The starting design was a 113-residue nanobody, modelled against a GerMN domain-containing protein from Nocardioides sp. S5. It met the target with all three CDRs and a little of its framework.

Target sequence: MCGCGTGQVQPVDRGVPVVLWLRGDDVLVPAPVDASCEDPSSEVVEATLRTLAAAPSTQERDRGLASALPPSARLELVATSDGLARVDVDLIDLGDPERLPFAVGQLVLSVTSAPGVDAVEMTTSGRLVEAPLPGGALADGAVTADDYAELLSGPDETADVPSDLGCPDPDPER

Starting nanobody, numbered sequentially along the chain and not by an antibody scheme: QVQLQESGGGLVQPGGSLRLSCAASGTTDRLGLVGWYRQAPGKERELVASIWSGIITNYAESVEGRFTISRDNVKNTLYLQMNSLKPEDTAMYYCRDFLRNSWGQGTQVTVSS

In CDR2, W52 lay among the target's L91, L100, V104, M122, V129 and P132. Both W52 and S53 hydrogen-bonded to the backbone of target E130, while I55 and I56 rested beside target T124. The binder's L33, L47 and F98 gathered around P97 in a target helix, and its L99 touched target P101, P132 and G136. Salt bridges joined binder R30 to target E130 and D140, binder R71 to E130, and binder R96 to target E98.

All structures and binding effects described here were computed, and none was measured in an experiment.

The first mutant combined I56F in CDR2 with F98I in CDR3, and predicted binding was improved. I56 had touched only the target's T124 and V129, whereas the phenyl ring also reached V89, D90 and L91. I98 kept the contact with target P97 and added E98. Elsewhere, binder N58 gained a hydrogen bond to the backbone of target G95, though S53 lost some packing. Fuller coverage of a largely nonpolar patch is a plausible explanation, but the two substitutions were not tested separately. Both were carried forward, making this the current lead.

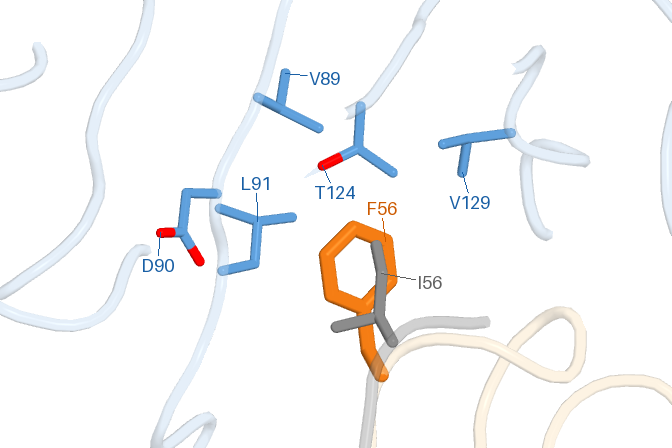
I56F beside V89, D90, L91, T124 and V129, with the old side chain in gray, the new one in orange and the target's residues in blue. Each close-up shows one of several predicted models, with close polar atoms joined by dashes; the text follows the consensus of the predictions, so the two can differ.

F56W reduced predicted binding. The indole kept the target contacts of the phenylalanine, reached I92 and hydrogen-bonded to D90. Across the interface, however, binder S53 lost its hydrogen bond to the backbone of target E130, and binder R71 lost its salt bridge to that residue. The larger ring may have shifted CDR2, costing more than it gained. F56 stayed.

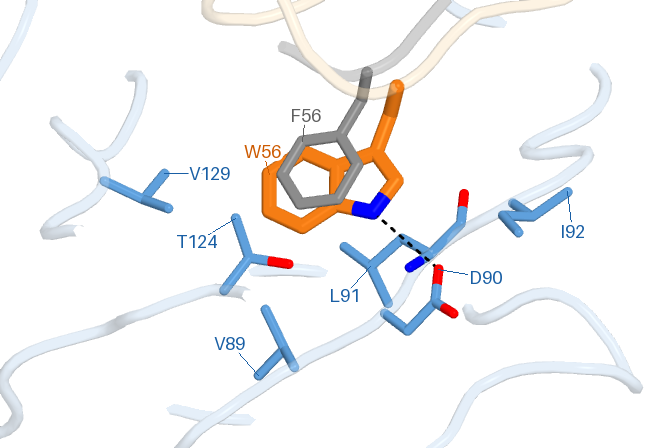
F56W with target V89, D90, L91, I92, T124 and V129.

With G32L in CDR1, predicted binding was improved. The glycine had only grazed target L138, while leucine lay against E130, P132 and L138, apparently filling vacant space along this target loop with a nonpolar side chain. Binder W52 also reached target L94, and S53 regained its packing with V129 and E130, although the bond from N58 to target G95 went. L32 became part of the current lead.

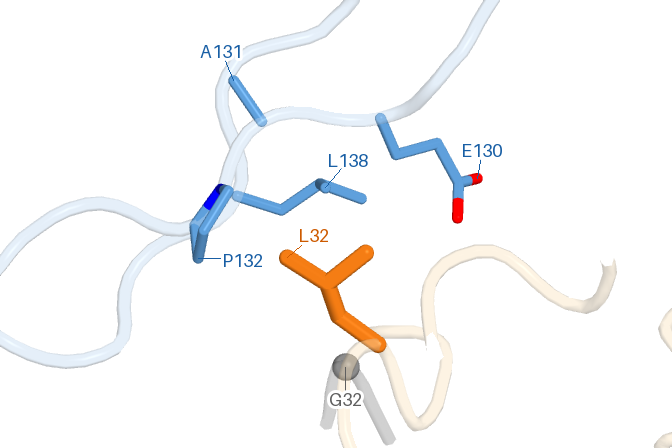
G32L next to target E130, A131, P132 and L138.

The next mutant, L32Y, had reduced predicted binding. Tyrosine touched the same target residues as leucine and added a hydrogen bond to the E130 backbone, and binder T57 and N58 made new contacts with target D93. But binder W52 drew away from the target's L94, V104 and M122. The site seemed to have room for leucine, whereas an aromatic ring may have unseated the tryptophan. L32 was retained.

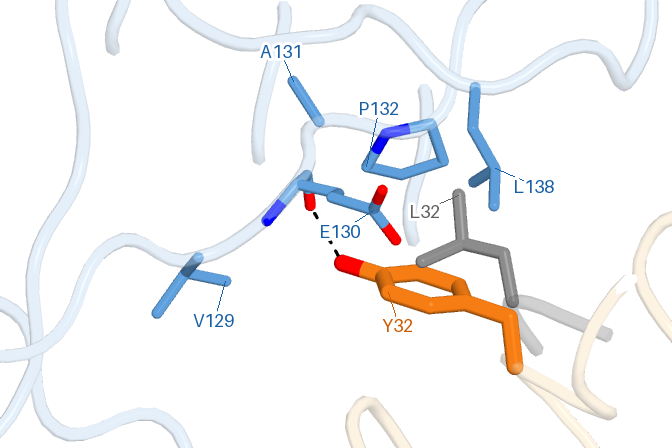
L32Y along target V129, E130, A131, P132 and L138.

S53I, in CDR2, reduced predicted binding sharply. Serine had lain against target V129 and E130 and bonded to the E130 backbone, but isoleucine kept only the V129 contact. The neighbours suffered too: binder W52 lost its own bond to that backbone, and I55 parted from target T124 and R127. A branched, nonpolar group probably fitted poorly where polar atoms needed to approach closely. The substitution was dropped.

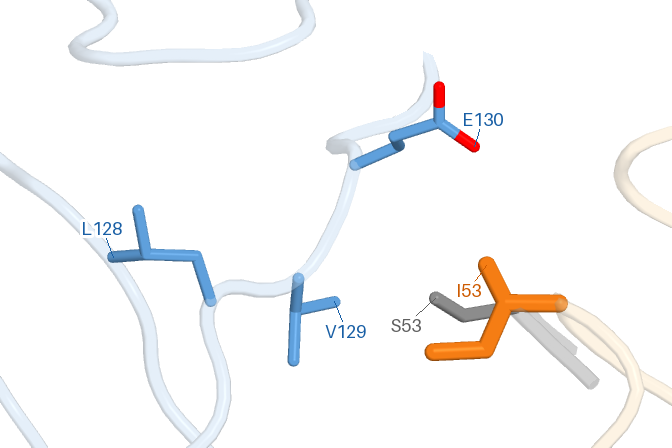
S53I facing target L128, V129 and E130.

When S50D and F56M were made together in CDR2, predicted binding was greatly reduced. D50 touched target P97 as the serine had, but placed a charge against a nonpolar ring. M56 kept target V89 and T124 while losing L91 and V129. Binder W52 and T57 also lost their contacts with target L94. Either the new charge or the missing aromatic ring could have been responsible, and neither substitution was kept.

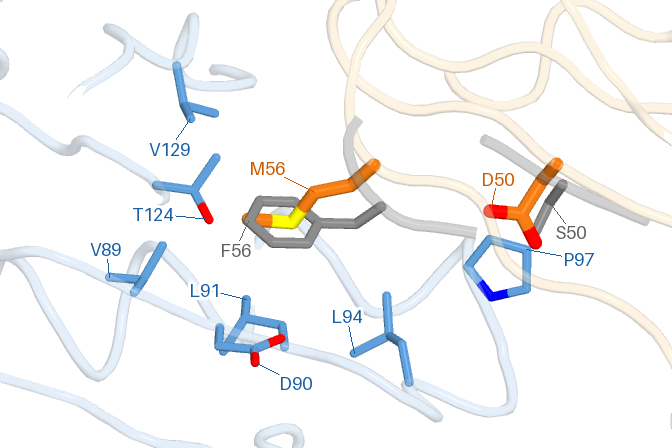
F56M and S50D with target V89, L91, L94, P97, T124 and V129.

Predicted binding was reduced by I55T. Isoleucine at this CDR2 position had rested against the target's T124 and R127, and threonine exchanged that packing for a hydrogen bond to R127. A bond to a flexible arginine, which water can also satisfy, was probably poor compensation for the lost nonpolar contact. The current lead kept I55.

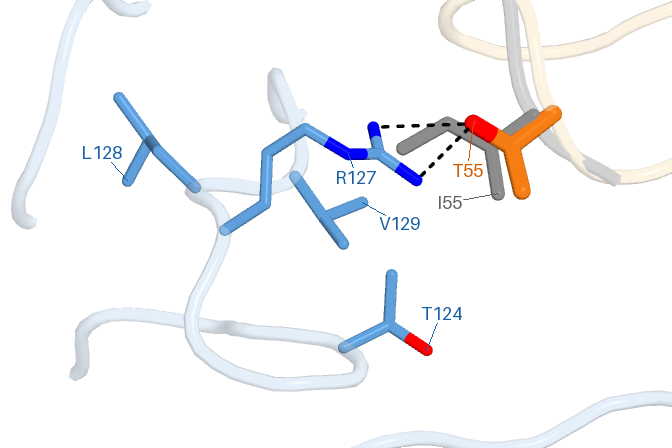
I55T near target T124, R127, L128 and V129.

The CDR3 substitution L99V also reduced predicted binding. Leucine had spanned the target's P101, P132 and G136, linking the helix to the nearby loop, whereas valine touched only G136. Binder N58 lost its contact with target L94 as well. Valine is one carbon shorter and apparently could not reach the proline rings, so L99 remained.

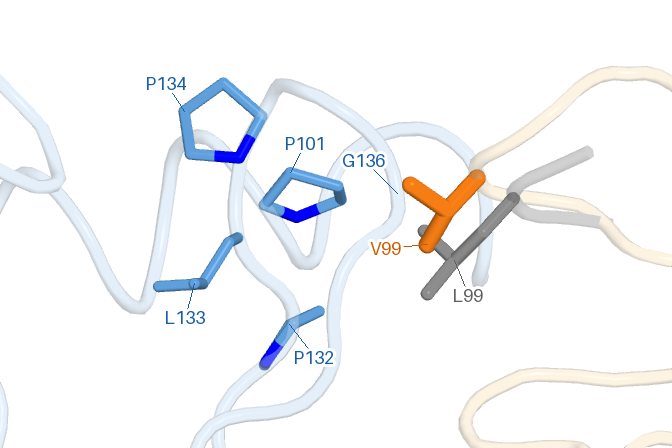
L99V among target P101, P132, L133 and G136.

For I55G, predicted binding was reduced by a large margin. The mutant could not be placed reliably on the target, so its contacts could not be read. Glycine removed the side chain that had met target T124 and R127, and it may also have made CDR2 more flexible. It was not adopted.

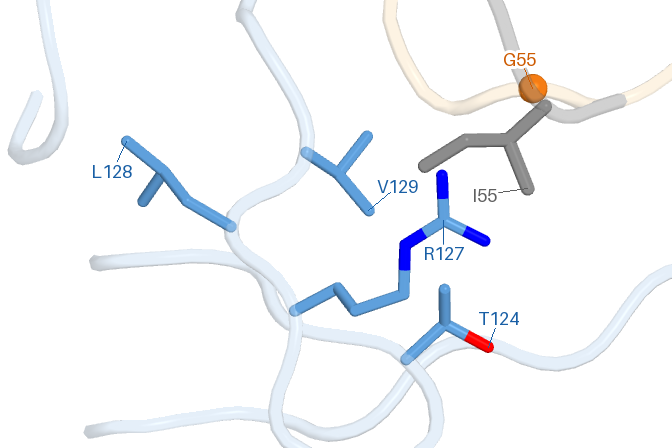
I55G laid onto the earlier design's pose, beside target T124, R127, L128 and V129.

S53D improved predicted binding. Like serine, aspartate lay against target V129 and E130 and hydrogen-bonded to the E130 backbone. It also brought a negative charge close to that glutamate, while binder R71 lost its salt bridge to E130 and binder L99 lost touch with target G136. These contacts did not explain the gain, although a short polar side chain at least preserved the backbone bond. D53 joined the current lead.

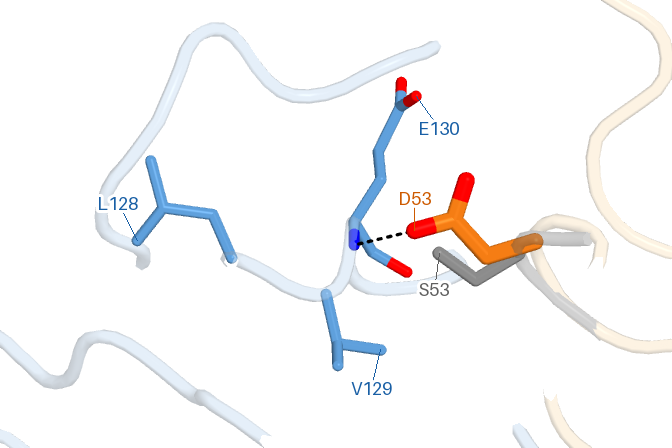
S53D beside target L128, V129 and E130.

A mutant carrying R96H and L99M, both in CDR3, showed reduced predicted binding. Arginine had formed a salt bridge with target E98, which the shorter, mostly neutral histidine scarcely reached. Methionine kept target P132 and picked up G136 but lost P101. A new hydrogen bond from binder Y37 to E98 evidently did not make up the difference. The cost could not be divided between the substitutions, and both were discarded.

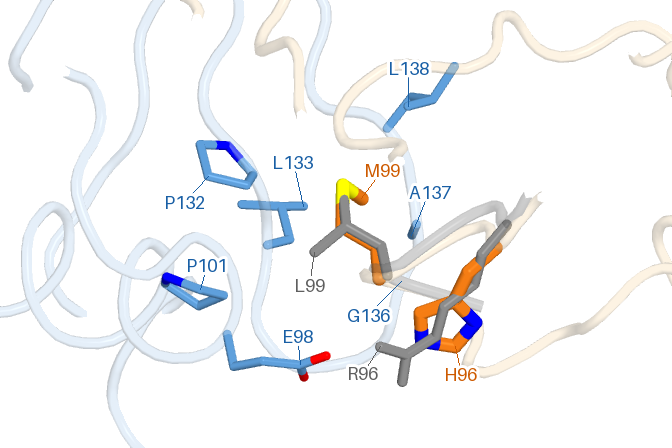
L99M and R96H with target E98, P101, P132, G136 and L138.

F56N left predicted binding much reduced. Asparagine hydrogen-bonded to target T124 but gave up the ring's packing with V89, L91, T124 and V129. Binder W52 gained target V89 and lost L94, and binder D29 parted from target L138. A small polar amide probably left too much of the hydrophobic patch uncovered. The current lead did not change.

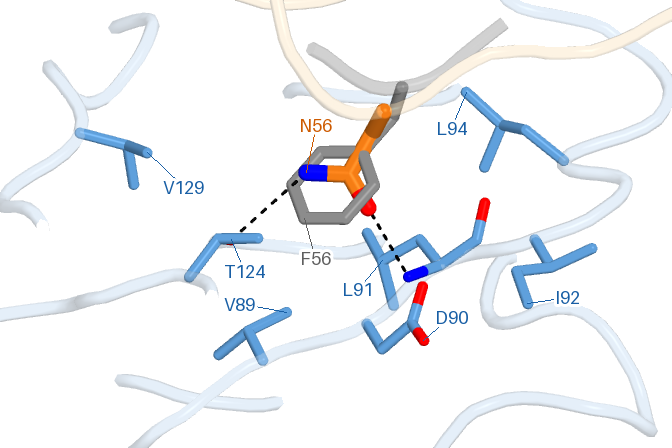
F56N facing target V89, L91, L94, T124 and V129.

With N58T in CDR2 and I98L in CDR3, predicted binding was essentially unchanged. Threonine reproduced the asparagine's hydrogen bond to target D93 and its contact with L94. Leucine met target P97 and E98 as isoleucine had, though binder L99 slipped off P101. Each substitution preserved the character of its side chain, which likely explained the tolerance. The current lead kept N58 and I98.

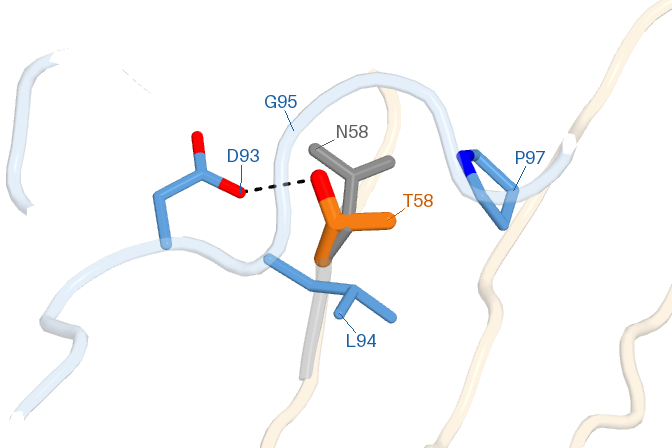
N58T by target D93, L94, G95 and P97.

Pairing D53M with N58L reduced predicted binding severely, and no dependable model of the complex emerged. In the current lead, these CDR2 residues had hydrogen-bonded to the target's E130 backbone and to D93, respectively. Making both nonpolar may have disrupted those bonds, but their separate effects were unknown. Neither was carried forward.

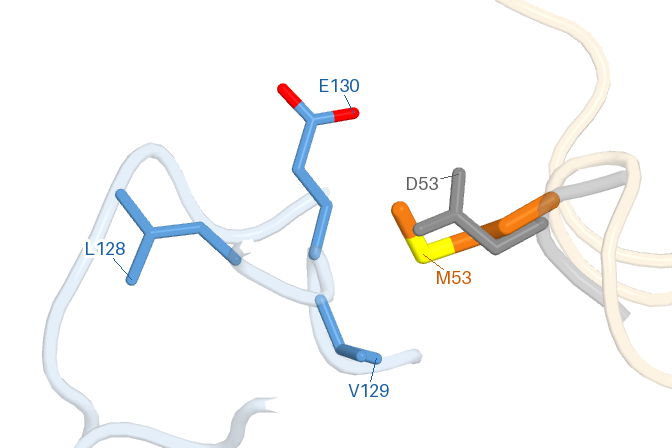
D53M near target L128, V129 and E130.

I55Y gave reduced predicted binding. Tyrosine retained the isoleucine's contacts with target T124 and R127 and added V129, so the contacts alone did not account for the decline. Taken with the threonine and glycine mutants, the result suggested a preference for a medium-sized aliphatic side chain here. I55 stayed in place.

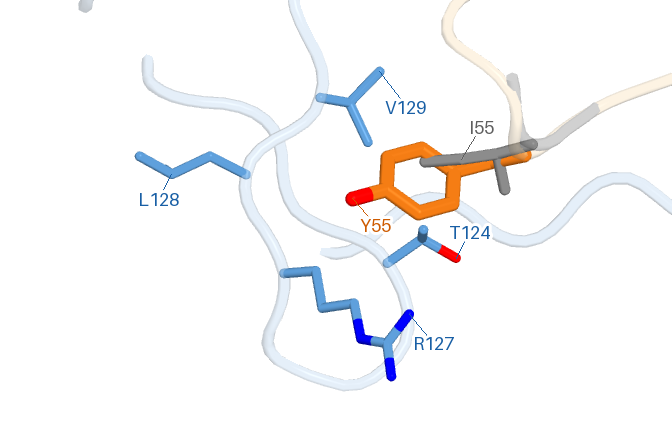
I55Y against target T124, R127, L128 and V129.

L33P in CDR1 was combined with N58I in CDR2, and predicted binding was heavily reduced. The mutant's placement was too uncertain to interpret. L33 had touched the target's P97 and L100, and proline would both shorten that reach and constrain the backbone. Isoleucine could not supply the side-chain hydrogen bond that asparagine offered target D93. Either could have mattered, and both were set aside.

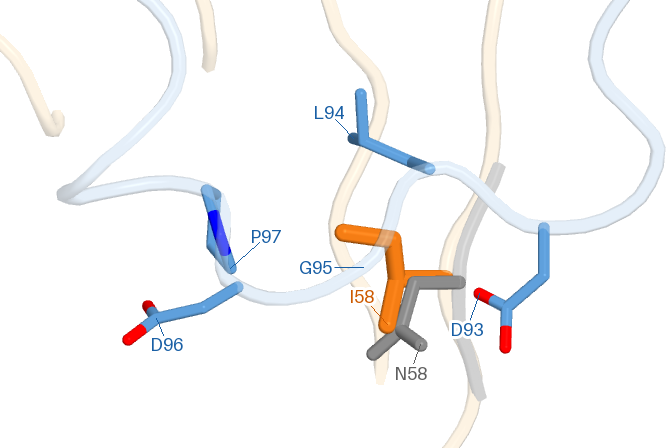
N58I laid onto the earlier design's pose, next to target D93, L94, G95 and P97.

After F56T, predicted binding was markedly reduced. Threonine kept only target L91 from the patch that phenylalanine had covered. Binder W52 again gained target V89 at the expense of L94, and binder T57 lost its backbone hydrogen bond to L94. As with asparagine, the side chain was probably too small and polar to replace the ring, and F56 was kept.

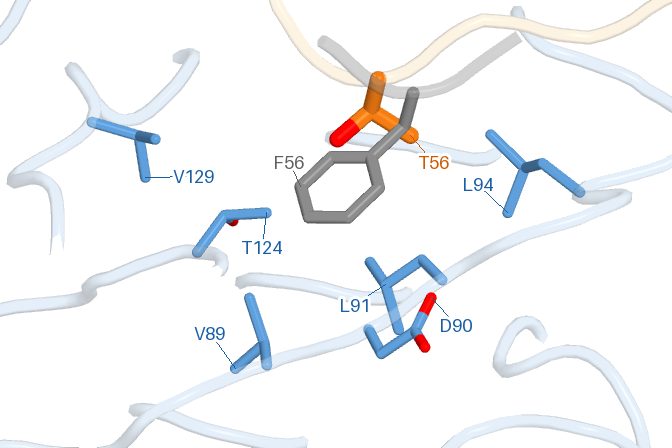
F56T with target V89, L91, L94, T124 and V129.

The best design overall was therefore the lead that emerged from S53D, carrying G32L, S53D, I56F and F98I. Its predicted binding was greatly improved over the start, and its interface was modelled with confidence.

Final sequence: QVQLQESGGGLVQPGGSLRLSCAASGTTDRLLLVGWYRQAPGKERELVASIWDGIFTNYAESVEGRFTISRDNVKNTLYLQMNSLKPEDTAMYYCRDILRNSWGQGTQVTVSS

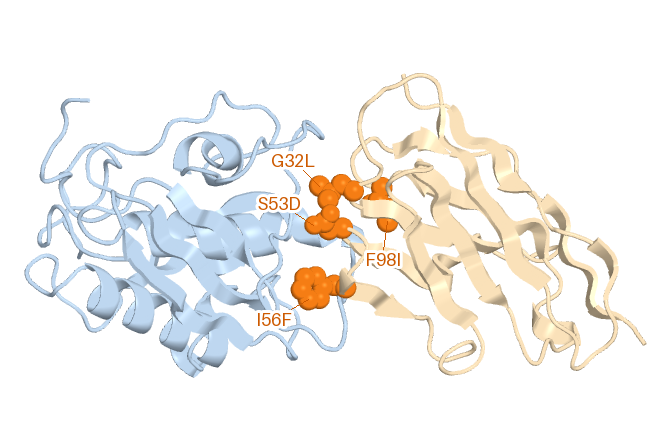
The whole final complex, with the target in pale blue, the binder in pale orange and the side chains that differ from the start as orange spheres.

For this target, the predictions favored a hydrophobic centre supplied by CDR2. Binder W52 was never varied, but lay among the target's L91, L94, L100, V104, M122, V129 and P132. Beside it, position 56 did best with phenylalanine over target V89, L91, T124 and V129. Moderately sized aliphatic side chains suited the surrounding positions: leucine at 32 against target P132 and L138, isoleucine at 55 against T124 and R127, and leucine at 99 across P101 and P132. Binder L33 and either isoleucine or leucine at 98 covered target P97.

Around that centre, the predictions favored a short polar residue at binder position 53, aspartate ahead of serine, next to the backbone of target E130. The better designs also kept asparagine or threonine at 58 near target D93, and R30 and R96 paired with target E130 and E98, although these positions were not tested alone. The substitutions to avoid, by these predictions, were small polar residues or glycine in place of the hydrophobic side chains, bulky nonpolar residues at 53, and oversized rings at 32, 55 or 56. An extra hydrogen bond did not improve predicted binding when it came at the cost of nonpolar packing or existing polar contacts.